An antibody Fv against the lipoprotein YsaB

A site that mixes nonpolar side chains with charged ones sets a binder two tasks: it must cover the hydrocarbon closely, and it must leave each polar group with either water or a partner. The target here, the uncharacterized lipoprotein YsaB of Escherichia coli O157:H7, presents such a mixture on a largely helical surface.

Target sequence: CSTPSPVQKAQRVKVDPLRSLNMEALCKDQAAKRYNTGEQKIDVTAFEQFQGSYEMRGYTFRKEQFVCSFDADGHFLHLSMR

Starting Fv: VH: QVQLQESGPGLVKPSETLSLTCTVSGFEKKRSIDHWVRQAPGKGLEWLGVIDTLGVTTYNTPFTSRLTISVDTSKNQFSLKLSSVTAADTAVYYCARGSQPHSMHWGQGTLVTVSS VL: EIVLTQSPDFQSVTPKEKVTITCRASQSVVFLLHWYQQKPDQSPKLLIKHASTLQSGIPSRFSGSGSGTDFTLTINSLEAEDAATYYCQQLYDDPLTFGQGTKLEIK

Predicted complex (target, then binder):
Amino acid sequence: CSTPSPVQKAQRVKVDPLRSLNMEALCKDQAAKRYNTGEQKIDVTAFEQFQGSYEMRGYTFRKEQFVCSFDADGHFLHLSMR
Amino acid sequence: QVQLQESGPGLVKPSETLSLTCTVSGFEKKRSIDHWVRQAPGKGLEWLGVIDTLGVTTYNTPFTSRLTISVDTSKNQFSLKLSSVTAADTAVYYCARGSQPHSMHWGQGTLVTVSS
Amino acid sequence: EIVLTQSPDFQSVTPKEKVTITCRASQSVVFLLHWYQQKPDQSPKLLIKHASTLQSGIPSRFSGSGSGTDFTLTINSLEAEDAATYYCQQLYDDPLTFGQGTKLEIK
Repeated sequence: CSTPSPVQKAQRVKVDPLRSLNMEALCKDQAAKRYNTGEQKIDVTAFEQFQGSYEMRGYTFRKEQFVCSFDADGHFLHLSMR
Repeated sequence: QVQLQESGPGLVKPSETLSLTCTVSGFEKKRSIDHWVRQAPGKGLEWLGVIDTLGVTTYNTPFTSRLTISVDTSKNQFSLKLSSVTAADTAVYYCARGSQPHSMHWGQGTLVTVSS
Repeated sequence: EIVLTQSPDFQSVTPKEKVTITCRASQSVVFLLHWYQQKPDQSPKLLIKHASTLQSGIPSRFSGSGSGTDFTLTINSLEAEDAATYYCQQLYDDPLTFGQGTKLEIK
């Protein structure tokens, strides 16, 4: 199956568990580097699927907000600071 | 802190279903992915599949028709059923929990022998 | 399916020597690669996660490096207790796969 089914329930994205875990690891790595901190101090709190992309939102321990973007294959595209 | 323990019959007859349960203690409410891995005697490690806390599974391709992984969050357990077993399914079966970010905790393993 | 090829398959080494084990992936796994130690009749033990992060309780003589397709596990000043089989595992894409293993013995 090349594309996981869409969310079966409201608010949750149903993707391949391995792909979602990998995107989280990539996002935390990028956030830790950008905010000059350890990945254990980064929380990813939301995960959304769009046509052709994924987004993960999270915070540092200092409440600095970020969004990681990924392509449809789960490759990291960029981190946006907020 | 997380500990995993496999349980189930150590001997299974050919064509029957191998059934194992992994009990997790020290469970945290953090997101996790639970794995089943096996190792035939004298051989390397073979990944069977995973399940997350929402029950979404991914199975290794050769096993998609025979393998079922399930989770019971109320008991902190996840399970494996492998149908239509043959002697080739004789192996030590390990359960493991992957925590954020990809920390891995393994059970001690349980030998399952498929024999008449 | 991503194939992981370890080198060497087997090595007999003298205590206190530096040991290097390699793992080559058939396609990039970025940094999503783990190293495990397995002693006879024991479950695998995670040594290094994400190519280079040493796990708590693992002696500092172990280190990992690499990214993309080429990864290395290094044991600096081998101890007798390090006799074991070592596996790499990629977590980048399903199915998750392991290298064939590298068995280290002490002379």

All structures and all shifts in binding described here are computed predictions, with no measurement to confirm them. HC and LC mark the binder's heavy and light chains, and numbering runs sequentially along each chain.

In the starting model, HC I33, W47 and V50 and LC L96 gather around target P17, L18 and L21, while LC F31 covers target A25, L26 and D29. Target N22 forms hydrogen bonds with HC H102 and the backbone of LC L91 and Y92. Each variant is made from the best design so far, called the working design, and is compared with it.

1. HC L54D puts a carboxylate in place of a CDR-H2 leucine that only grazes target R12 and K14. The variant scores about level with the working design and is not kept. An acid might be expected to pair with these basic residues, but there is no reliable model to show that it does.

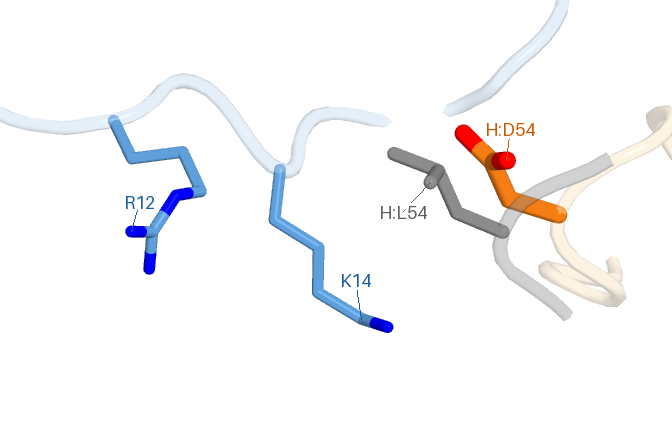
HC L54D is shown with the old side chain in gray, the new one in orange, and target R12 and K14 in blue. The close-ups each come from a single predicted structure, whose polar contacts are dashed; the discussion ignores those that don't recur across predictions.

2. HC V50A/V56E is combined with LC F31D/H50K. The two CDR-H2 valines together cover target K14, P17 and L18, LC F31 lies on the helix, and LC H50 brushes target A25 and E39. The result is expected to be a weaker binder. Its geometry is uncertain, but shrinking or charging three nonpolar contact residues plausibly costs more than any new ion pair returns.

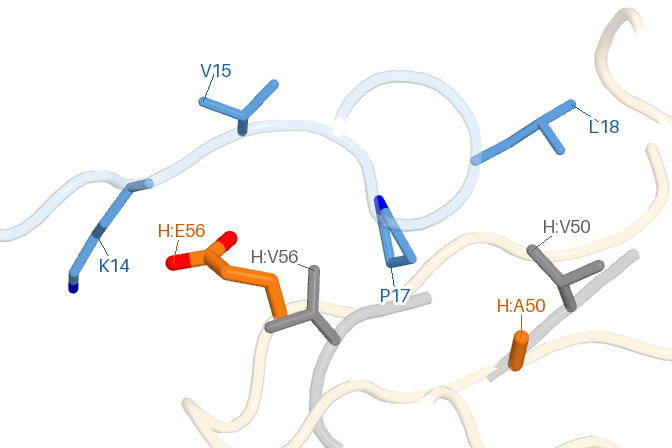
HC V50A/V56E appears with target K14, V15, P17 and L18.

3. HC R31S/V56W comes with LC Y92L. HC R31 lightly touches target S20 and E24, HC V56 rests on target K14 and P17, and LC Y92 hydrogen-bonds to target N22 and H75. This variant scores below the working design and gives no dependable structure. Leucine lacks a side-chain partner for target H75, though the loss cannot be assigned to one edit.

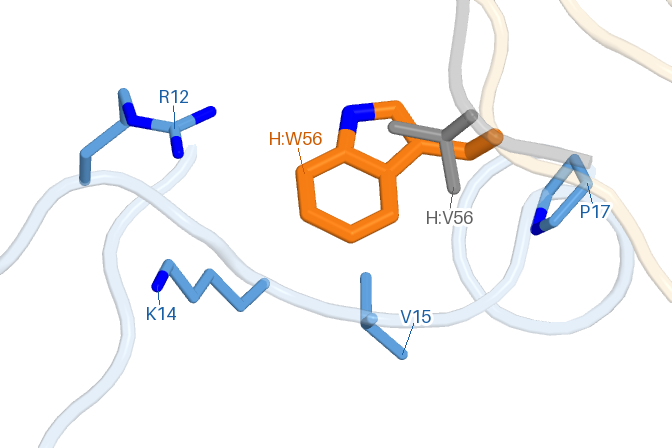
HC V56W is drawn beside target R12, K14, V15 and P17.

4. HC D52M/P101I and LC F31W introduce larger, mostly nonpolar groups. HC D52 sits against target P17, HC P101 just reaches target E39, and LC F31 spans target A25, L26 and D29. A weaker binder is predicted. The new side chains cannot be placed with confidence, so the cause remains open.

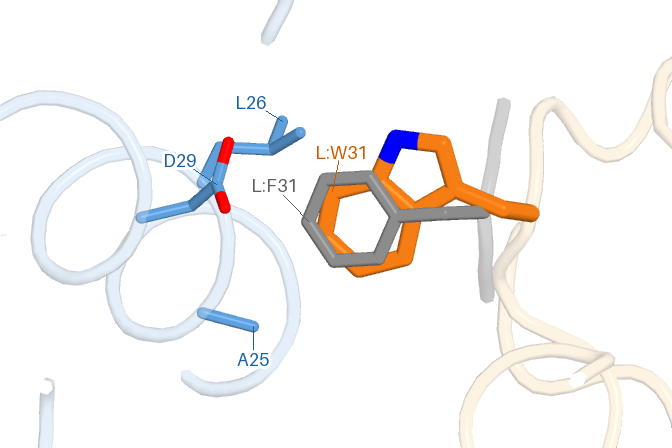
LC F31W is shown with target A25, L26 and D29.

5. HC V56W and LC F31Y/D94K enlarge the residues over target P17 and L26 and reverse a negative charge lying close to target D16. No appreciable change in binding is expected, and the working design stands. Relief of charge repulsion could be offsetting a cost elsewhere, but without a trustworthy structure this is conjecture.

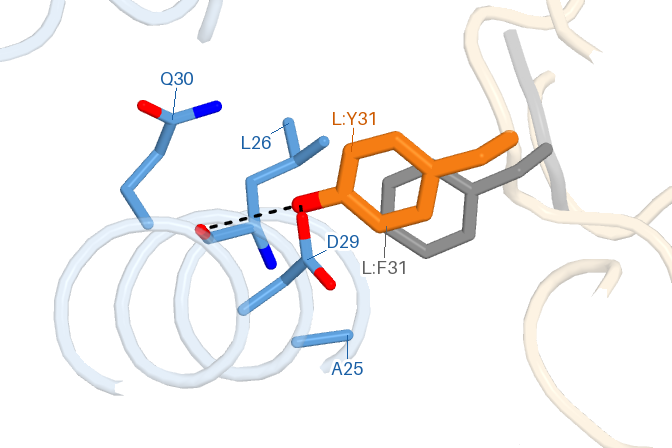
LC F31Y appears beside target A25, L26, D29 and Q30.

6. HC Q100W replaces a CDR-H3 glutamine that lies against target E24 and hydrogen-bonds to it. The variant scores about the same as the working design and is not adopted. The indole spreads over target L21, E24, A25 and K28, but the hydrogen bond is gone. Elsewhere HC T58 and H102 gain contacts, HC D52 leaves target P17, and HC K30 approaches the like charge of target K28. Broader packing and poorer polar matching may roughly cancel.

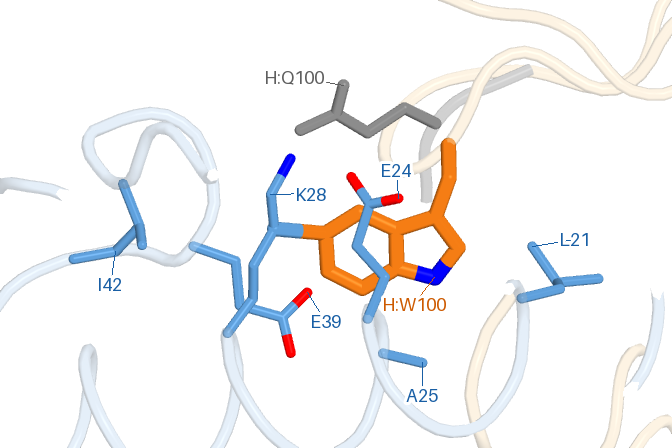
HC Q100W is drawn with target residues including L21, E24, A25 and K28.

7. HC R31H shortens a CDR-H1 arginine that has only glancing contact with target S20 and E24. Predicted binding is essentially unchanged, and arginine stays. The histidine's position is unresolved, but the result suggests that the arginine contributes little at this stage.

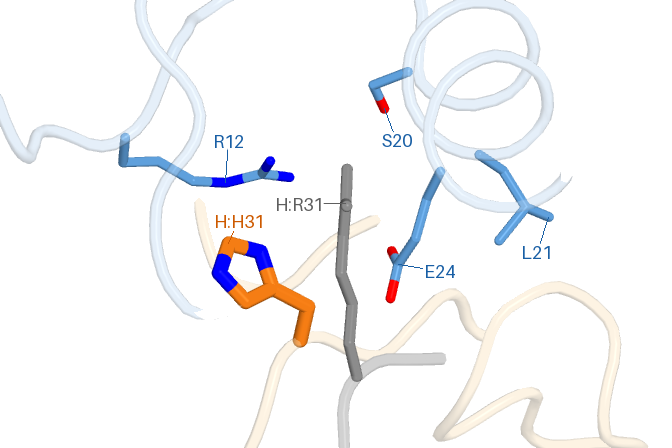
HC R31H is shown near target R12, S20, L21 and E24.

8. HC V50I/Q100H joins LC V30W/F31Y. HC V50 covers target P17 and L18, and HC Q100 bonds to target E24; LC V30 skims target L26, which LC F31 contacts more fully. The combination scores below the working design. Crowding by the larger side chains is one possibility, though no firm model supports it.

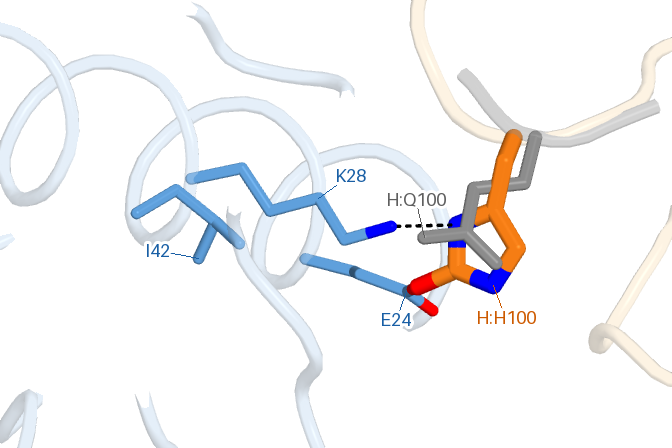
HC Q100H appears with target E24, K28 and I42.

9. HC Q100F and LC L91H/L96I alter the partner of target E24 and two CDR-L3 leucines. LC L91 bonds to target N22 through its backbone, and LC L96 rests against target L18. This is expected to be a weaker binder, with no well-defined arrangement. Phenylalanine cannot reproduce the glutamine's hydrogen bond, and either LC edit could disturb the loop's fit.

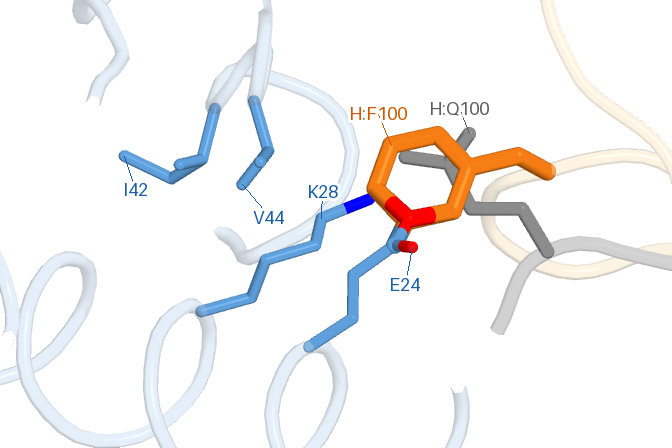
HC Q100F is drawn beside target E24, K28, I42 and V44.

10. HC V50W/Q100W is paired with LC F31Y/Y92T. The old HC residues meet target P17, L18 and E24, while the old LC residues cover the area around target L26 and bond to target N22 and H75. The working design scores above this variant, whose contacts are uncertain. Since HC Q100W alone is neutral, the cost probably involves the other edits, perhaps the bulky indole at HC 50.

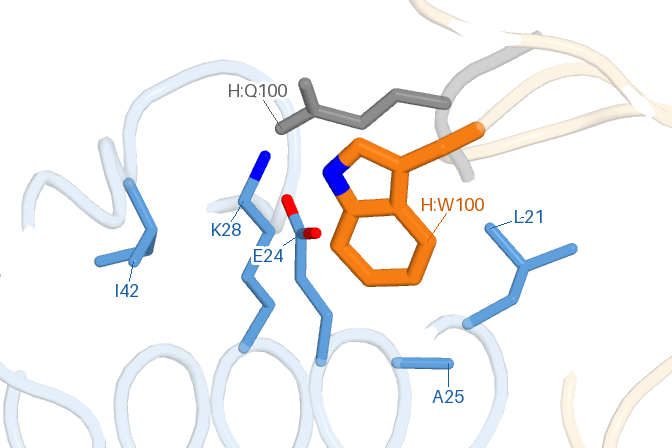
HC Q100W is shown with target L21, E24, A25, K28 and I42.

11. HC H102V accompanies LC D93H/L96F. HC H102 lies on target L21 and bonds to target N22, LC D93 brushes that same asparagine, and LC L96 meets target L18. Binding is predicted to be weaker. No reliable structure emerges, but valine cannot supply the histidine's hydrogen bond, and the fit at target L18 may also suffer.

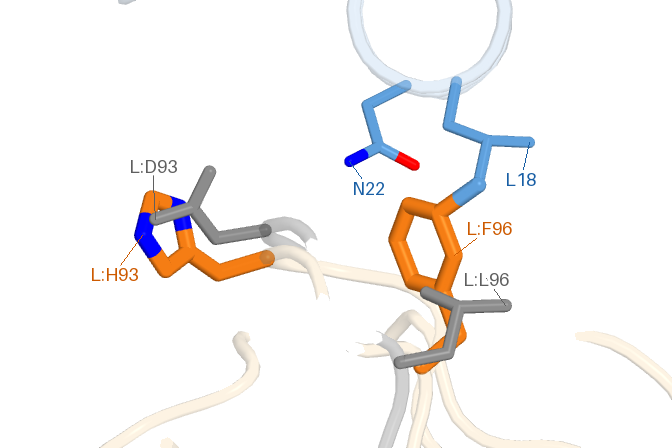
LC D93H/L96F appears with target L18 and N22.

12. LC L96F is now made alone, exchanging the leucine against target L18 for an aromatic ring. It scores below the working design, so this edit could account for some of the preceding loss. Although the ring cannot be located reliably, the position seems to select for shape more than for hydrophobicity. The loss with isoleucine in variant 9 is compatible with that reading.

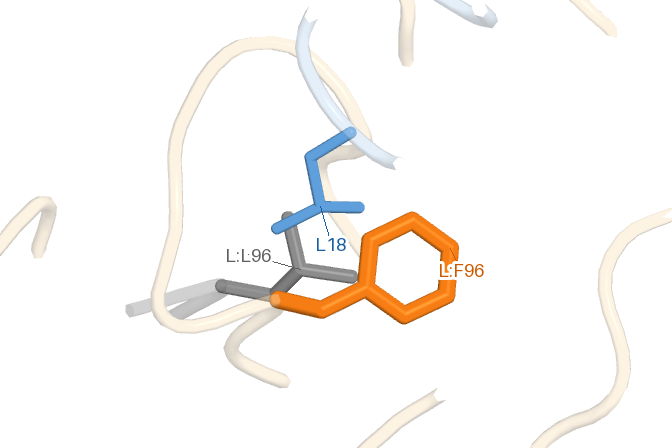
LC L96F is drawn beside target L18.

13. HC Q100N shortens the amide that bonds to target E24. With it, LC F31Y/H50Y/D93L changes the ring on the helix and two residues in marginal contact with target A25, E39 and N22. The variant is expected to be a weaker binder. Asparagine may fall short of the glutamate, but with several edits and no settled geometry the cause is unclear.

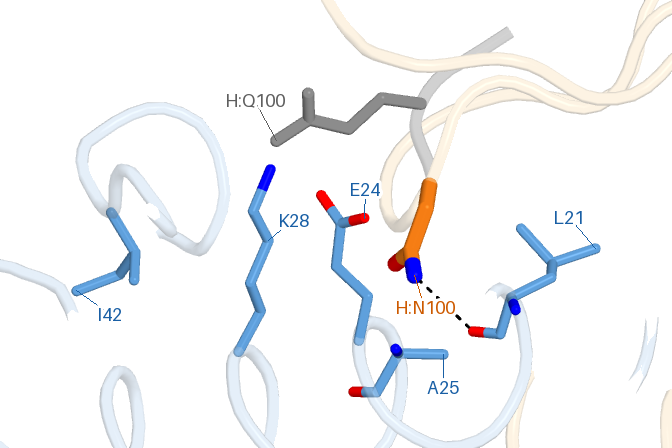
HC Q100N is shown among target L21, E24, A25, K28 and I42.

14. LC L32F enlarges a CDR-L1 leucine that rests on target N22. The variant scores above the working design and takes its place. The phenyl ring keeps the contact with target N22 and extends to A25 and L26, while the neighboring LC F31 now lies on target L26 alone. The gain belongs to this single edit and probably comes from fuller burial of the helix's nonpolar face.

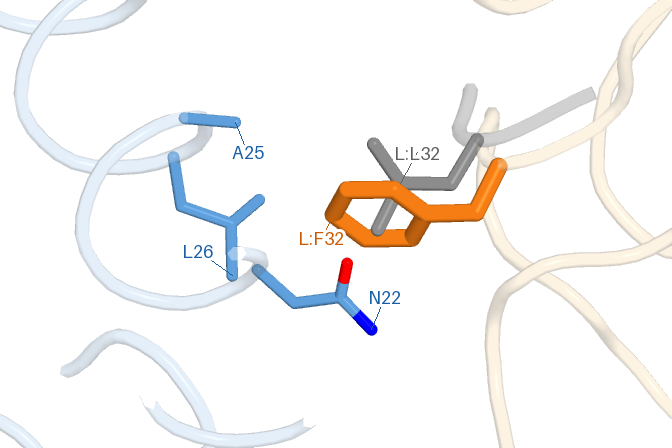
LC L32F appears with target N22, A25 and L26.

15. LC F31Y adds a hydroxyl to the ring lying on target L26. The variant probably scores below the working design and is set aside. Tyrosine keeps that contact, and new hydrogen bonds link HC Q100 to target K28 and LC Y92 to the backbone of target D73. However, LC F32 loses target A25, which may matter more than the added bonds.

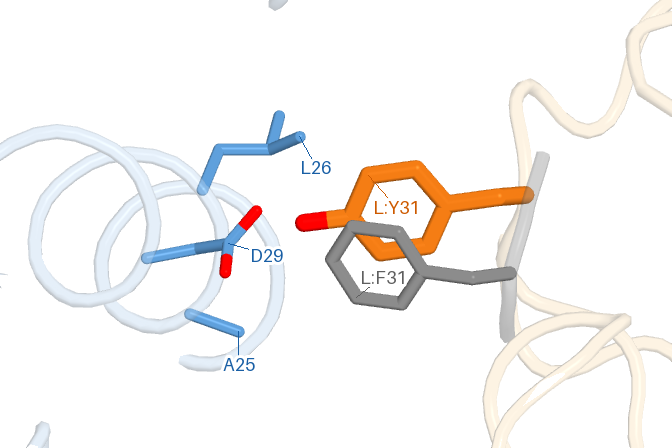
LC F31Y is drawn with target A25, L26 and D29.

16. HC T53A/T58V is combined with LC F31Y/D93A. HC T53 has no persistent contact, HC T58 grazes target D16 and P17, LC F31 lies on target L26, and LC D93 skims target L18. This variant is expected to be a stronger binder and becomes the working design. The contacts do not explain why: those of the edited positions are unchanged, and HC H102 loses its packing against target L21. Because LC F31Y alone is probably unfavorable, the gain may come from the other edits, which remove polar groups that can be costly to desolvate.

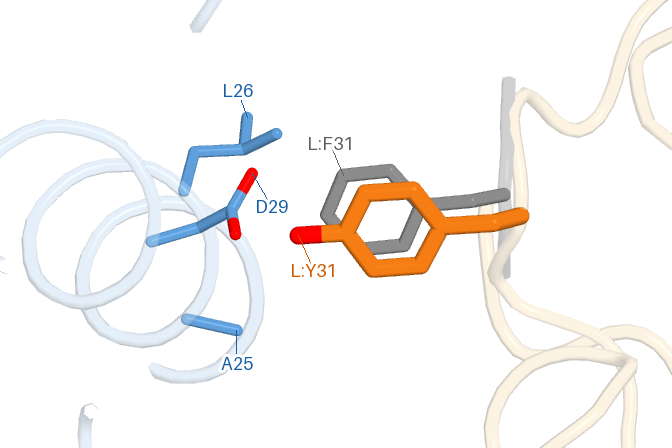
LC F31Y is shown beside target A25, L26 and D29.

17. HC H102Y replaces a histidine that, in the current model, hydrogen-bonds to target E39. The variant scores below the working design. Tyrosine finds no lasting contact, although new ones appear elsewhere, including a salt bridge from HC K30 to target D43 and packing of HC R31 on target F47. The compact, polar imidazole seems to suit this position, which would also fit the loss with valine in variant 11.

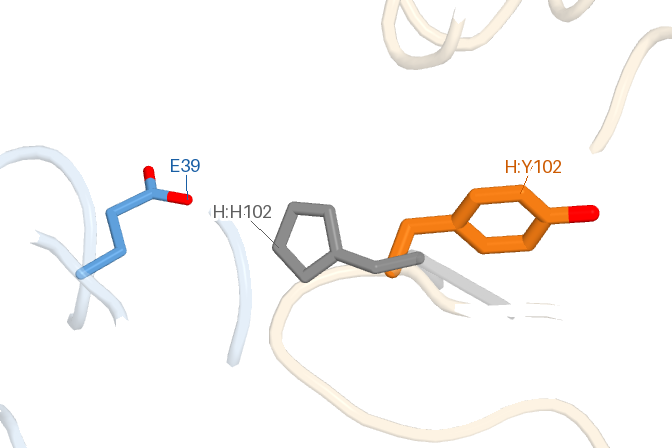
HC H102Y appears with target E39.

18. HC P101S comes with LC Y31F/D94S. The proline makes no regular target contact, LC Y31 lies on target L26, and LC D94 sits near the like charge of target D16. A stronger binder is predicted, and all three edits are carried forward. The Fv shifts on the target: LC F31 again spans target A25, L26 and D29, HC W47 and V50 meet target L18, and HC V58 meets target P17. LC S94 just touches target L18, while HC S101 stays clear of the target. Removing the repulsion may let the surfaces settle together, but the restored phenylalanine or a freer CDR-H3 could also contribute.

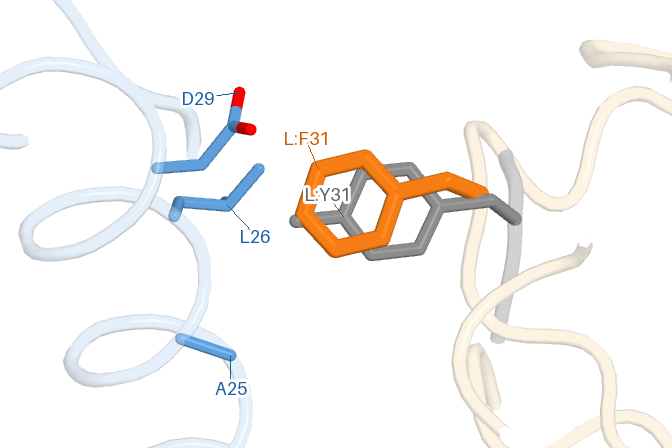
LC Y31F is drawn beside target A25, L26 and D29.

19. HC I33V/T57A/G98L/Q100K trims the isoleucine on target P17 and L21, changes two residues without stable contacts, and replaces the glutamine bonded to target E24. The variant scores below the working design. HC K100 forms a salt bridge with target E24 but also lies near target K28. HC V33 keeps the isoleucine's partners, and HC L98 grazes target L18 and L21. Despite some new contacts, including HC H35 on target L18, HC W47 and V58 lose their packing. That loss and the repulsion between lysines may outweigh the ion pair.

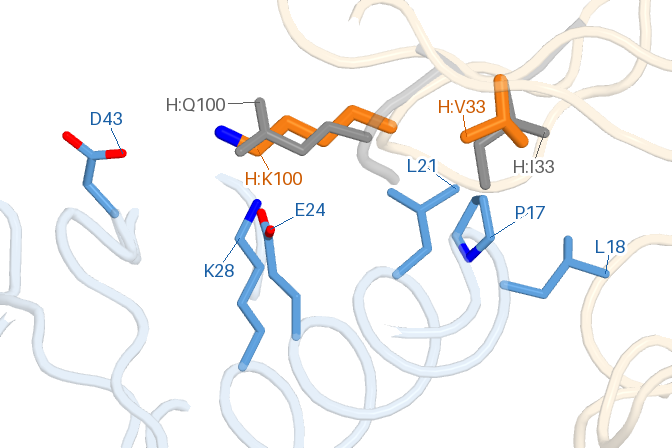
HC I33V/Q100K is shown with target P17, L18, L21, E24, K28 and D43.

The best design overall is variant 18, which carries HC T53A/T58V/P101S and LC L32F/D93A/D94S, with LC 31 back at its original phenylalanine. It scores far above the starting Fv, and its interface is modelled with moderate confidence.

Final Fv: VH: QVQLQESGPGLVKPSETLSLTCTVSGFEKKRSIDHWVRQAPGKGLEWLGVIDALGVTVYNTPFTSRLTISVDTSKNQFSLKLSSVTAADTAVYYCARGSQSHSMHWGQGTLVTVSS VL: EIVLTQSPDFQSVTPKEKVTITCRASQSVVFFLHWYQQKPDQSPKLLIKHASTLQSGIPSRFSGSGSGTDFTLTINSLEAEDAATYYCQQLYASPLTFGQGTKLEIK

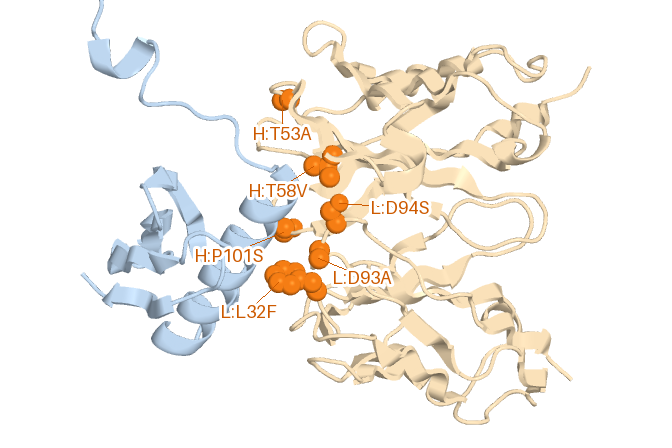
The final complex is shown with the target in pale blue, the binder in pale orange, and the side chains that differ from the start as orange spheres.

The predictions favor close cover of two nonpolar areas. Target P17, L18 and L21 take mostly medium-sized aliphatic side chains, namely HC I33, V50, V56 and V58 and LC L96, supported by HC W47. Target A25 and L26 take phenylalanines at LC 31 and 32, the latter being the only gain traced to a single edit.

The favored polar partners are HC H102 and the backbone of LC L91 and Y92 for target N22, and HC Q100 and R31 for target E24, with the arginine forming a salt bridge in the final model. Small, uncharged residues appear preferable at LC 93 and 94, near target D16 and L18, although that evidence comes from combined edits.

The predictions argue against phenylalanine at LC 96, tyrosine at HC 102 and probably tyrosine at LC 31. They also give little reason to add bulk or charge where it would displace existing packing on target P17 and L18.